# Nanobody design against the GL21140 doublecortin domain

The target is the doublecortin domain of serine/threonine-protein kinase GL21140 from Drosophila persimilis.

Target sequence: HRIKFYRNGDRFYPGITIPVSNERYRSFESLYEDLTRLLEENVKIPGAVRTIYDMVGKKITALEELEDGQSYVCSCNNENFKKVDYN

Starting nanobody, numbered sequentially along the chain: EVQLVESGGGLVQPGGSLRLSCAASGFTLSYYWMSWVRQAPGKGLEWIGRIKNKDTIKYNPSLKSLVTISRDNSKNTLYLQMNSLRAEDTATYYCATEGRDYDGSRSFAYWGQGTTVTVSS

Folding the sequences together gives this model.
Amino acid sequence: HRIKFYRNGDRFYPGITIPVSNERYRSFESLYEDLTRLLEENVKIPGAVRTIYDMVGKKITALEELEDGQSYVCSCNNENFKKVDYN
Amino acid sequence: EVQLVESGGGLVQPGGSLRLSCAASGFTLSYYWMSWVRQAPGKGLEWIGRIKNKDTIKYNPSLKSLVTISRDNSKNTLYLQMNSLRAEDTATYYCATEGRDYDGSRSFAYWGQGTTVTVSS
């Protein structure tokens, strides 16, 4: 699966597309750790990625919920989903 | 309101120099990788280079000797200095926010409207 991840509330960052599979990520937490590292290199984030939302603000809680070619939003710490025009 | 506004384009003779500006309002340029990209008439997009801070600037190798990218954080403005201009440098020049995917490919999210440079005798 190729999946795009945006930074919560940041319409100026174009996001990052990464491959997601059970072979690449053994747990949802390992995906969070990799997203934290990748986002920190590209955009300012207030802390570690702790929540992934779909584009309408529904929490994603497992790797198998992620769909190929879809986009999601990375939320850090305890921040709420922010609806902006993600590019 | 949010804007990226390029300026400084115009008509210049071959061998001349020009400095383009990209002024941002509504967001802070220094938080992002910012890029210059150009499009000659009838051609595709050509990446010129990118900057995030004074120590992190990268150029298209074929243009590196002709261009310098800089930024003035106090004015929230990005610059492109071009020297020894030739007719083939005629293009519309854009600034944009840049992201890199895991494979190193480039993507661009927020664009200015562009400024046109015409190099002609």

All structures and binding effects described here are computed predictions rather than measurements.

## 1. T97V, D101L and S107F

The CDR3 mutant T97V/D101L/S107F is predicted to bind more weakly than the starting design, which remains the working design. Originally, binder Thr97 and Asp101 hydrogen-bond to the backbones of target Phe12 and Thr17, while Ser107 grazes target Pro14 and Gly15. The hydrophobic replacements cannot form those bonds, but the mutant cannot be placed reliably on the target, so the cause is uncertain.

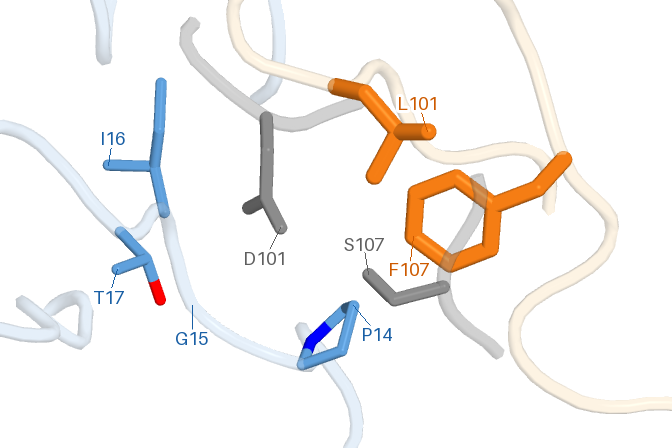
D101L and S107F near target Pro14 through Thr17, with old side chains gray, new ones orange and target residues blue. In every panel, a dashed line is a polar contact in that particular model; the description keeps to bonds found in a majority of the models.

## 2. G99V

With G99V in CDR3, predicted binding is essentially unchanged, and the mutation is not kept. The glycine lightly touches target Pro14, whereas the valine brushes target Tyr13 and Asn42. Binder Trp33 and Lys52 gain hydrogen bonds to the target backbone at Glu40, Glu41 and Val43, while binder Thr97 and Asp101 lose theirs. These shifts may cancel out.

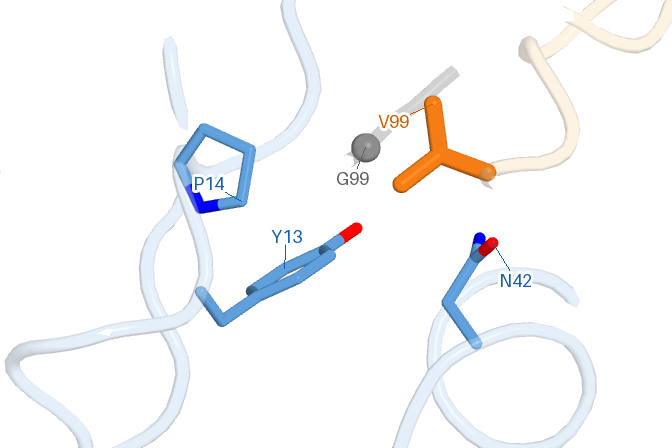
G99V with target Tyr13, Pro14 and Asn42.

## 3. Y32R, E98A and Y110E

Combining Y32R in CDR1 with E98A and Y110E in CDR3 gives a mutant that ranks lower and is dropped. In the working design, Tyr32 hydrogen-bonds to target Asp10, both tyrosines lie against target Phe12, and Glu98 skims target Pro14. Charged replacements probably suit the phenyl ring poorly, although no dependable complex emerges to show this.

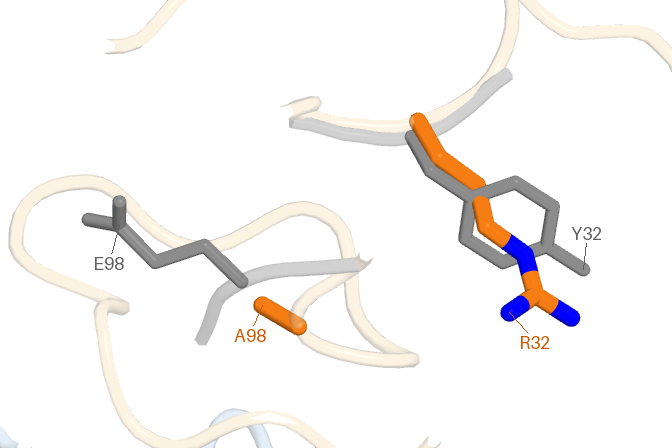
Y32R and E98A, with the old binder laid onto the new pose and no target residue close enough to draw.

## 4. S105T

S105T in CDR3 ranks about level with the working design and is not adopted. Neither side chain makes lasting contact with the target. Binder Trp33 and Asp101 gain hydrogen bonds to target Glu41 and Thr17, respectively, without evident benefit.

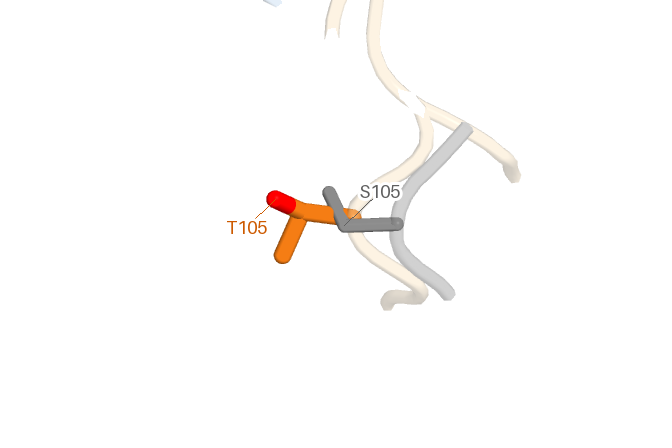
S105T, with no target residue close enough to draw.

## 5. N53H, G99F and R100I

The mutant carrying N53H in CDR2 and G99F and R100I in CDR3 is predicted to bind more tightly and becomes the working design. The old residues make little or no contact. Now His53 rests on target Lys44, and Phe99 spans target Phe12, Tyr13, Pro14 and Asn42. Ile100 lies against target Glu41 and hydrogen-bonds through its backbone to target Asn42.

Elsewhere, binder Trp33 bonds to the target Glu41 backbone and Tyr102 reaches target Leu38, while binder Thr97 and Asp101 lose their hydrogen bonds. Closer engagement of the target's helix end and the following loop plausibly outweighs those losses, though this mutant cannot separate the three mutations.

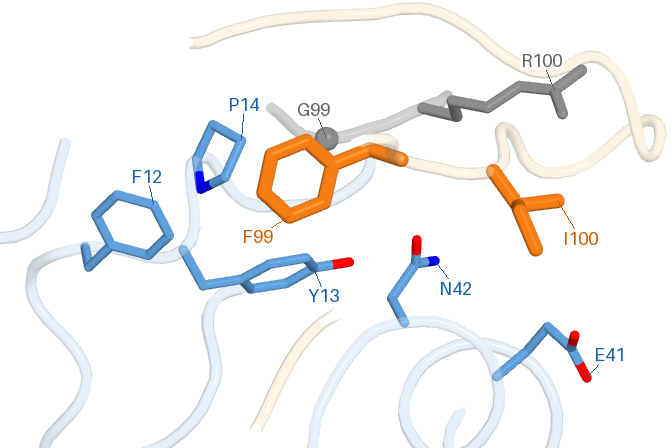
G99F and R100I with target Phe12, Tyr13, Pro14, Glu41 and Asn42.

## 6. K52S and S107T

Predicted binding is slightly improved by K52S in CDR2 together with S107T in CDR3, and both are carried forward. Lys52 only grazes target Glu40 and Glu41; Ser52 has no stable contact, nor does either residue at binder position 107. Binder His53, however, gains contact with target Glu41 and Val43. A smaller neighbor may let the histidine settle closer, but neither mutation is tested alone.

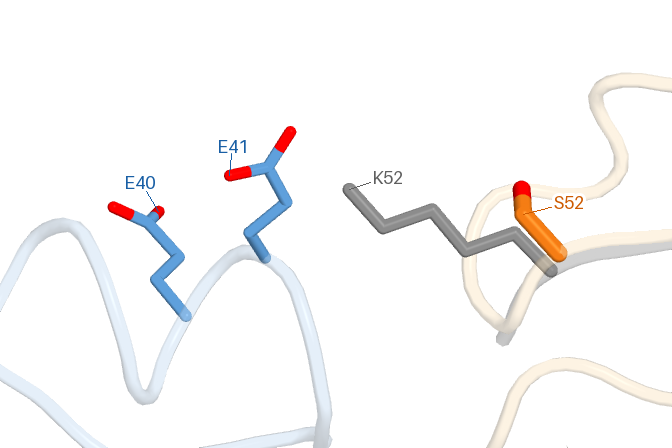
K52S with target Glu40 and Glu41.

## 7. F27W

F27W in CDR1 leaves predicted binding about the same, so Phe27 stays. Either ring sits against target Phe12. With tryptophan, binder Tyr32 and Thr97 lose touch with that residue and Ile100 with target Glu41, while Tyr102 gains a hydrogen bond to target Arg2. The larger ring seems only to redistribute contacts.

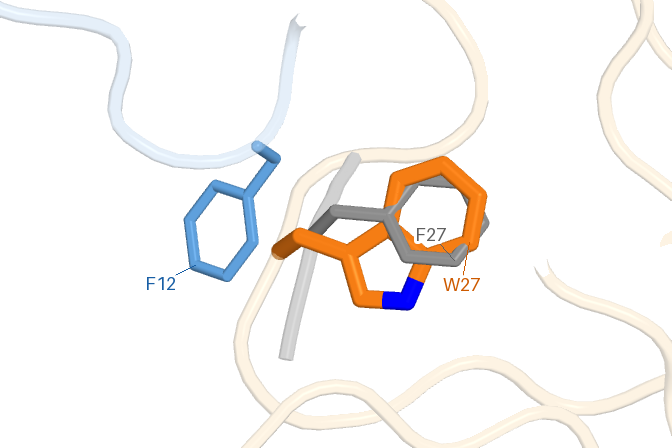
F27W with target Phe12.

## 8. H53N

The CDR2 reversion H53N ranks lower, and His53 is retained. Histidine hydrogen-bonds to the backbone of target Glu40 and lies along target Glu41, Val43 and Lys44. Asparagine bonds to the target Val43 backbone instead, and the main-chain bond between binder Tyr31 and target Lys44 disappears. This single mutation shows that His53 contributes to predicted binding, perhaps because it combines polarity with sufficient reach.

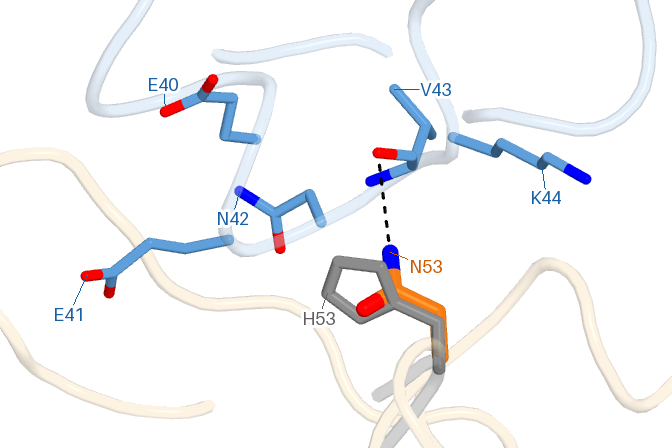
H53N with target Glu40 through Lys44.

## 9. H53Q

H53Q, at the same position, ranks on a par with the working design and is not carried forward. Glutamine preserves the hydrogen bond to the target Glu40 backbone and the contacts with target Val43 and Lys44. It is one methylene longer than asparagine, which supports the idea that a donor must extend far enough to meet this backbone.

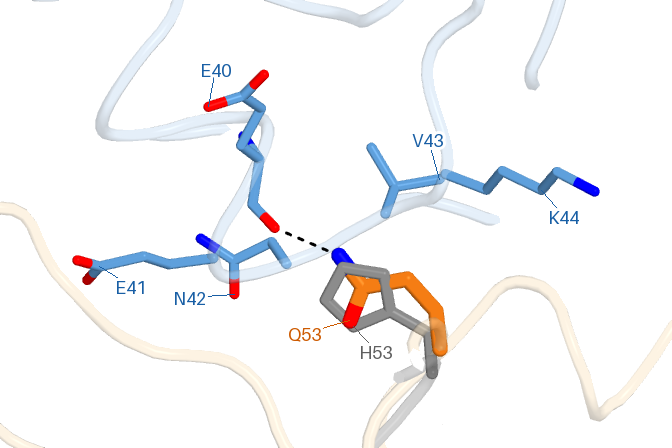
H53Q with target Glu40 through Lys44.

## 10. Y102M

Predicted binding is reduced by Y102M in CDR3, so the working design keeps Tyr102. The tyrosine covers Ile18 and Pro19 on a target strand and Leu38 on a target helix. Methionine holds the strand contacts but loses Leu38. A broad, rigid ring probably bridges this hydrophobic patch better than a flexible chain.

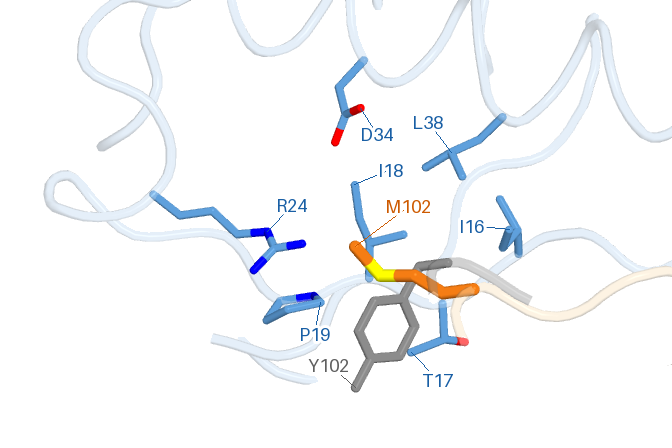
Y102M with nearby target residues, including Ile18, Pro19 and Leu38.

## 11. K58N

The CDR2 mutant K58N ranks higher and becomes the working design. Neither lysine nor asparagine touches the target consistently. Binder His53 exchanges contact with target Glu41 for Asn42, but this small shift does not explain the gain.

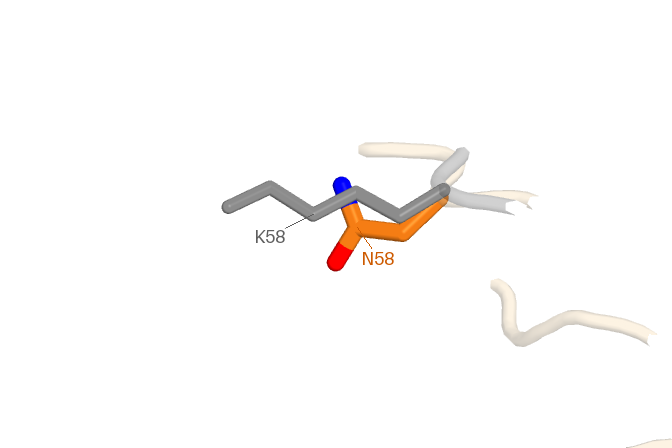
K58N, with no target residue close enough to draw.

## 12. H53N, F99G and I100R

Restoring three starting residues through H53N, F99G and I100R reduces predicted binding, and the working design stands. Asn53 lacks the hydrogen bond to target Glu40, and Gly99 gives up the ring's close fit against target Phe12, Tyr13 and Pro14. Arg100 keeps its backbone bond to target Asn42 but no longer rests on target Glu41. Binder Tyr31 also loses its hold on target Lys44. Since H53N is unfavorable alone, the share of the other mutations is unclear.

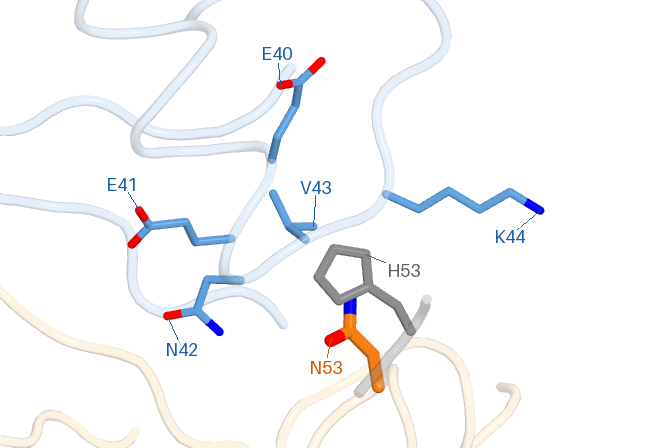
H53N with target Glu40, Glu41, Asn42, Val43 and Lys44.

## 13. F99V

The CDR3 mutant F99V is predicted to bind more tightly and is adopted as the working design. Phenylalanine contacts target Phe12, Tyr13 and Pro14, while valine keeps only Pro14, and binder Tyr32 regains contact with target Asp10. A compact side chain may leave its neighbors more room. Valine offers no gain over glycine in mutant 2, so its value may depend on the surrounding mutations, or simply on relieving the ring's bulk.

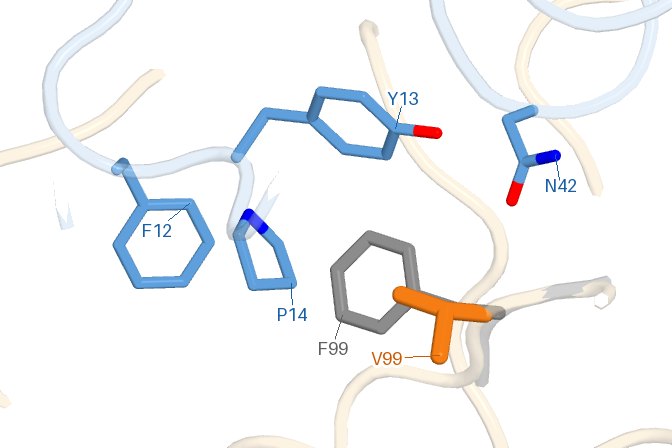
F99V with target Phe12, Tyr13, Pro14 and Asn42.

## 14. H53L and I100H

Pairing H53L in CDR2 with I100H in CDR3 greatly reduces predicted binding, and neither is kept. Leu53 still touches target Val43 and Lys44, but its side chain cannot hydrogen-bond to target Glu40. His100 keeps the backbone bond to target Asn42 and replaces isoleucine's packing against target Glu41 with a hydrogen bond. The missing donor at binder position 53 is a likely cause, though I100H may contribute.

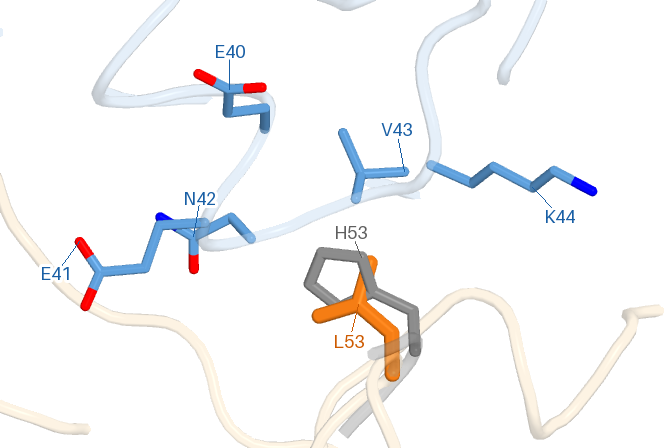
H53L with target Glu40 through Lys44.

## 15. F27T

With F27T in CDR1, predicted binding is about unchanged, and Phe27 remains. Threonine still touches target Phe12. Binder Trp33 and Val99 gain contact with target Asn42 and Tyr13, respectively, while Tyr102 loses target Leu38. Binder position 27 apparently does not need a ring.

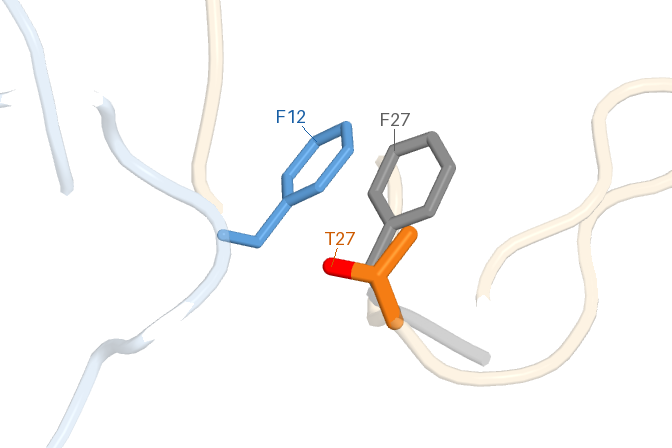
F27T with target Phe12.

## 16. F27T and H53F

The double mutant F27T/H53F ranks far lower and is discarded. Thr27 again maintains contact with target Phe12, and because F27T alone is neutral, the loss points to H53F. Like histidine, phenylalanine lies along target Glu41 through Lys44, but it lacks the hydrogen bond to the target Glu40 backbone. Binder Tyr32 also loses its packing against target Asp10. Covering this stretch with a nonpolar ring appears to be no substitute for the polar bond.

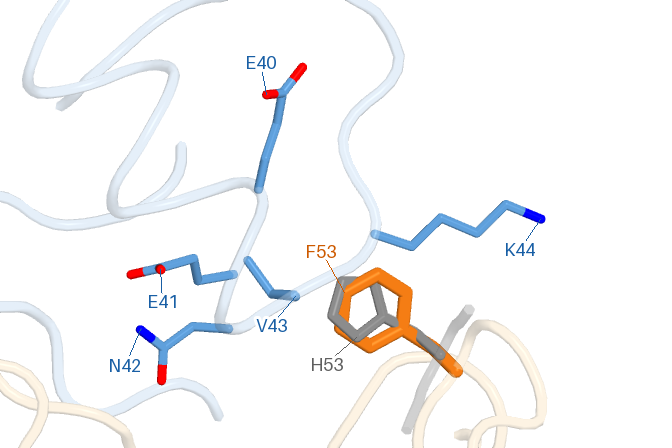
H53F with target Glu40 through Lys44.

## The final design and what the target favors

The best design is mutant 13, which ranks far higher than the start and has a confidently predicted interface. Relative to the start, it carries K52S, N53H, K58N, G99V, R100I and S107T.

Final sequence: EVQLVESGGGLVQPGGSLRLSCAASGFTLSYYWMSWVRQAPGKGLEWIGRISHKDTINYNPSLKSLVTISRDNSKNTLYLQMNSLRAEDTATYYCATEVIDYDGSRTFAYWGQGTTVTVSS

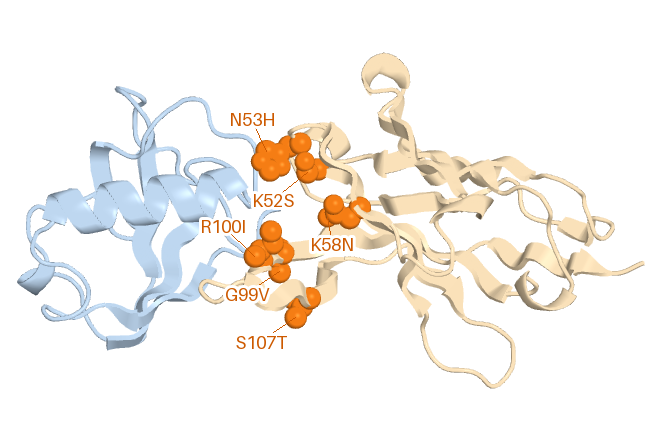
The final complex, with the target pale blue, the binder pale orange and side chains that differ from the start as orange spheres.

The predictions favor a binder that engages the target backbone from Glu40 to Lys44. Binder position 53 calls for a hydrogen-bond donor that reaches target Glu40, either histidine or glutamine. Binder Tyr31, Trp33 and the Ile100 backbone add hydrogen bonds along the same stretch.

On the hydrophobic surfaces, the predictions prefer tyrosine to methionine at binder position 102, across target Ile18, Pro19 and Leu38, and compact valine to phenylalanine at position 99, against target Pro14. Binder Val2, Phe27, Tyr32, Thr97 and Tyr110 surround target Phe12, with position 27 tolerating both larger and smaller residues.

The changes to avoid are asparagine or a nonpolar side chain at binder position 53 and loss of the ring at 102. On the weaker evidence of combined mutations, the predictions also disfavor charged residues at binder positions 32 and 110, and hydrophobic replacements at 97, 101 and 107 together.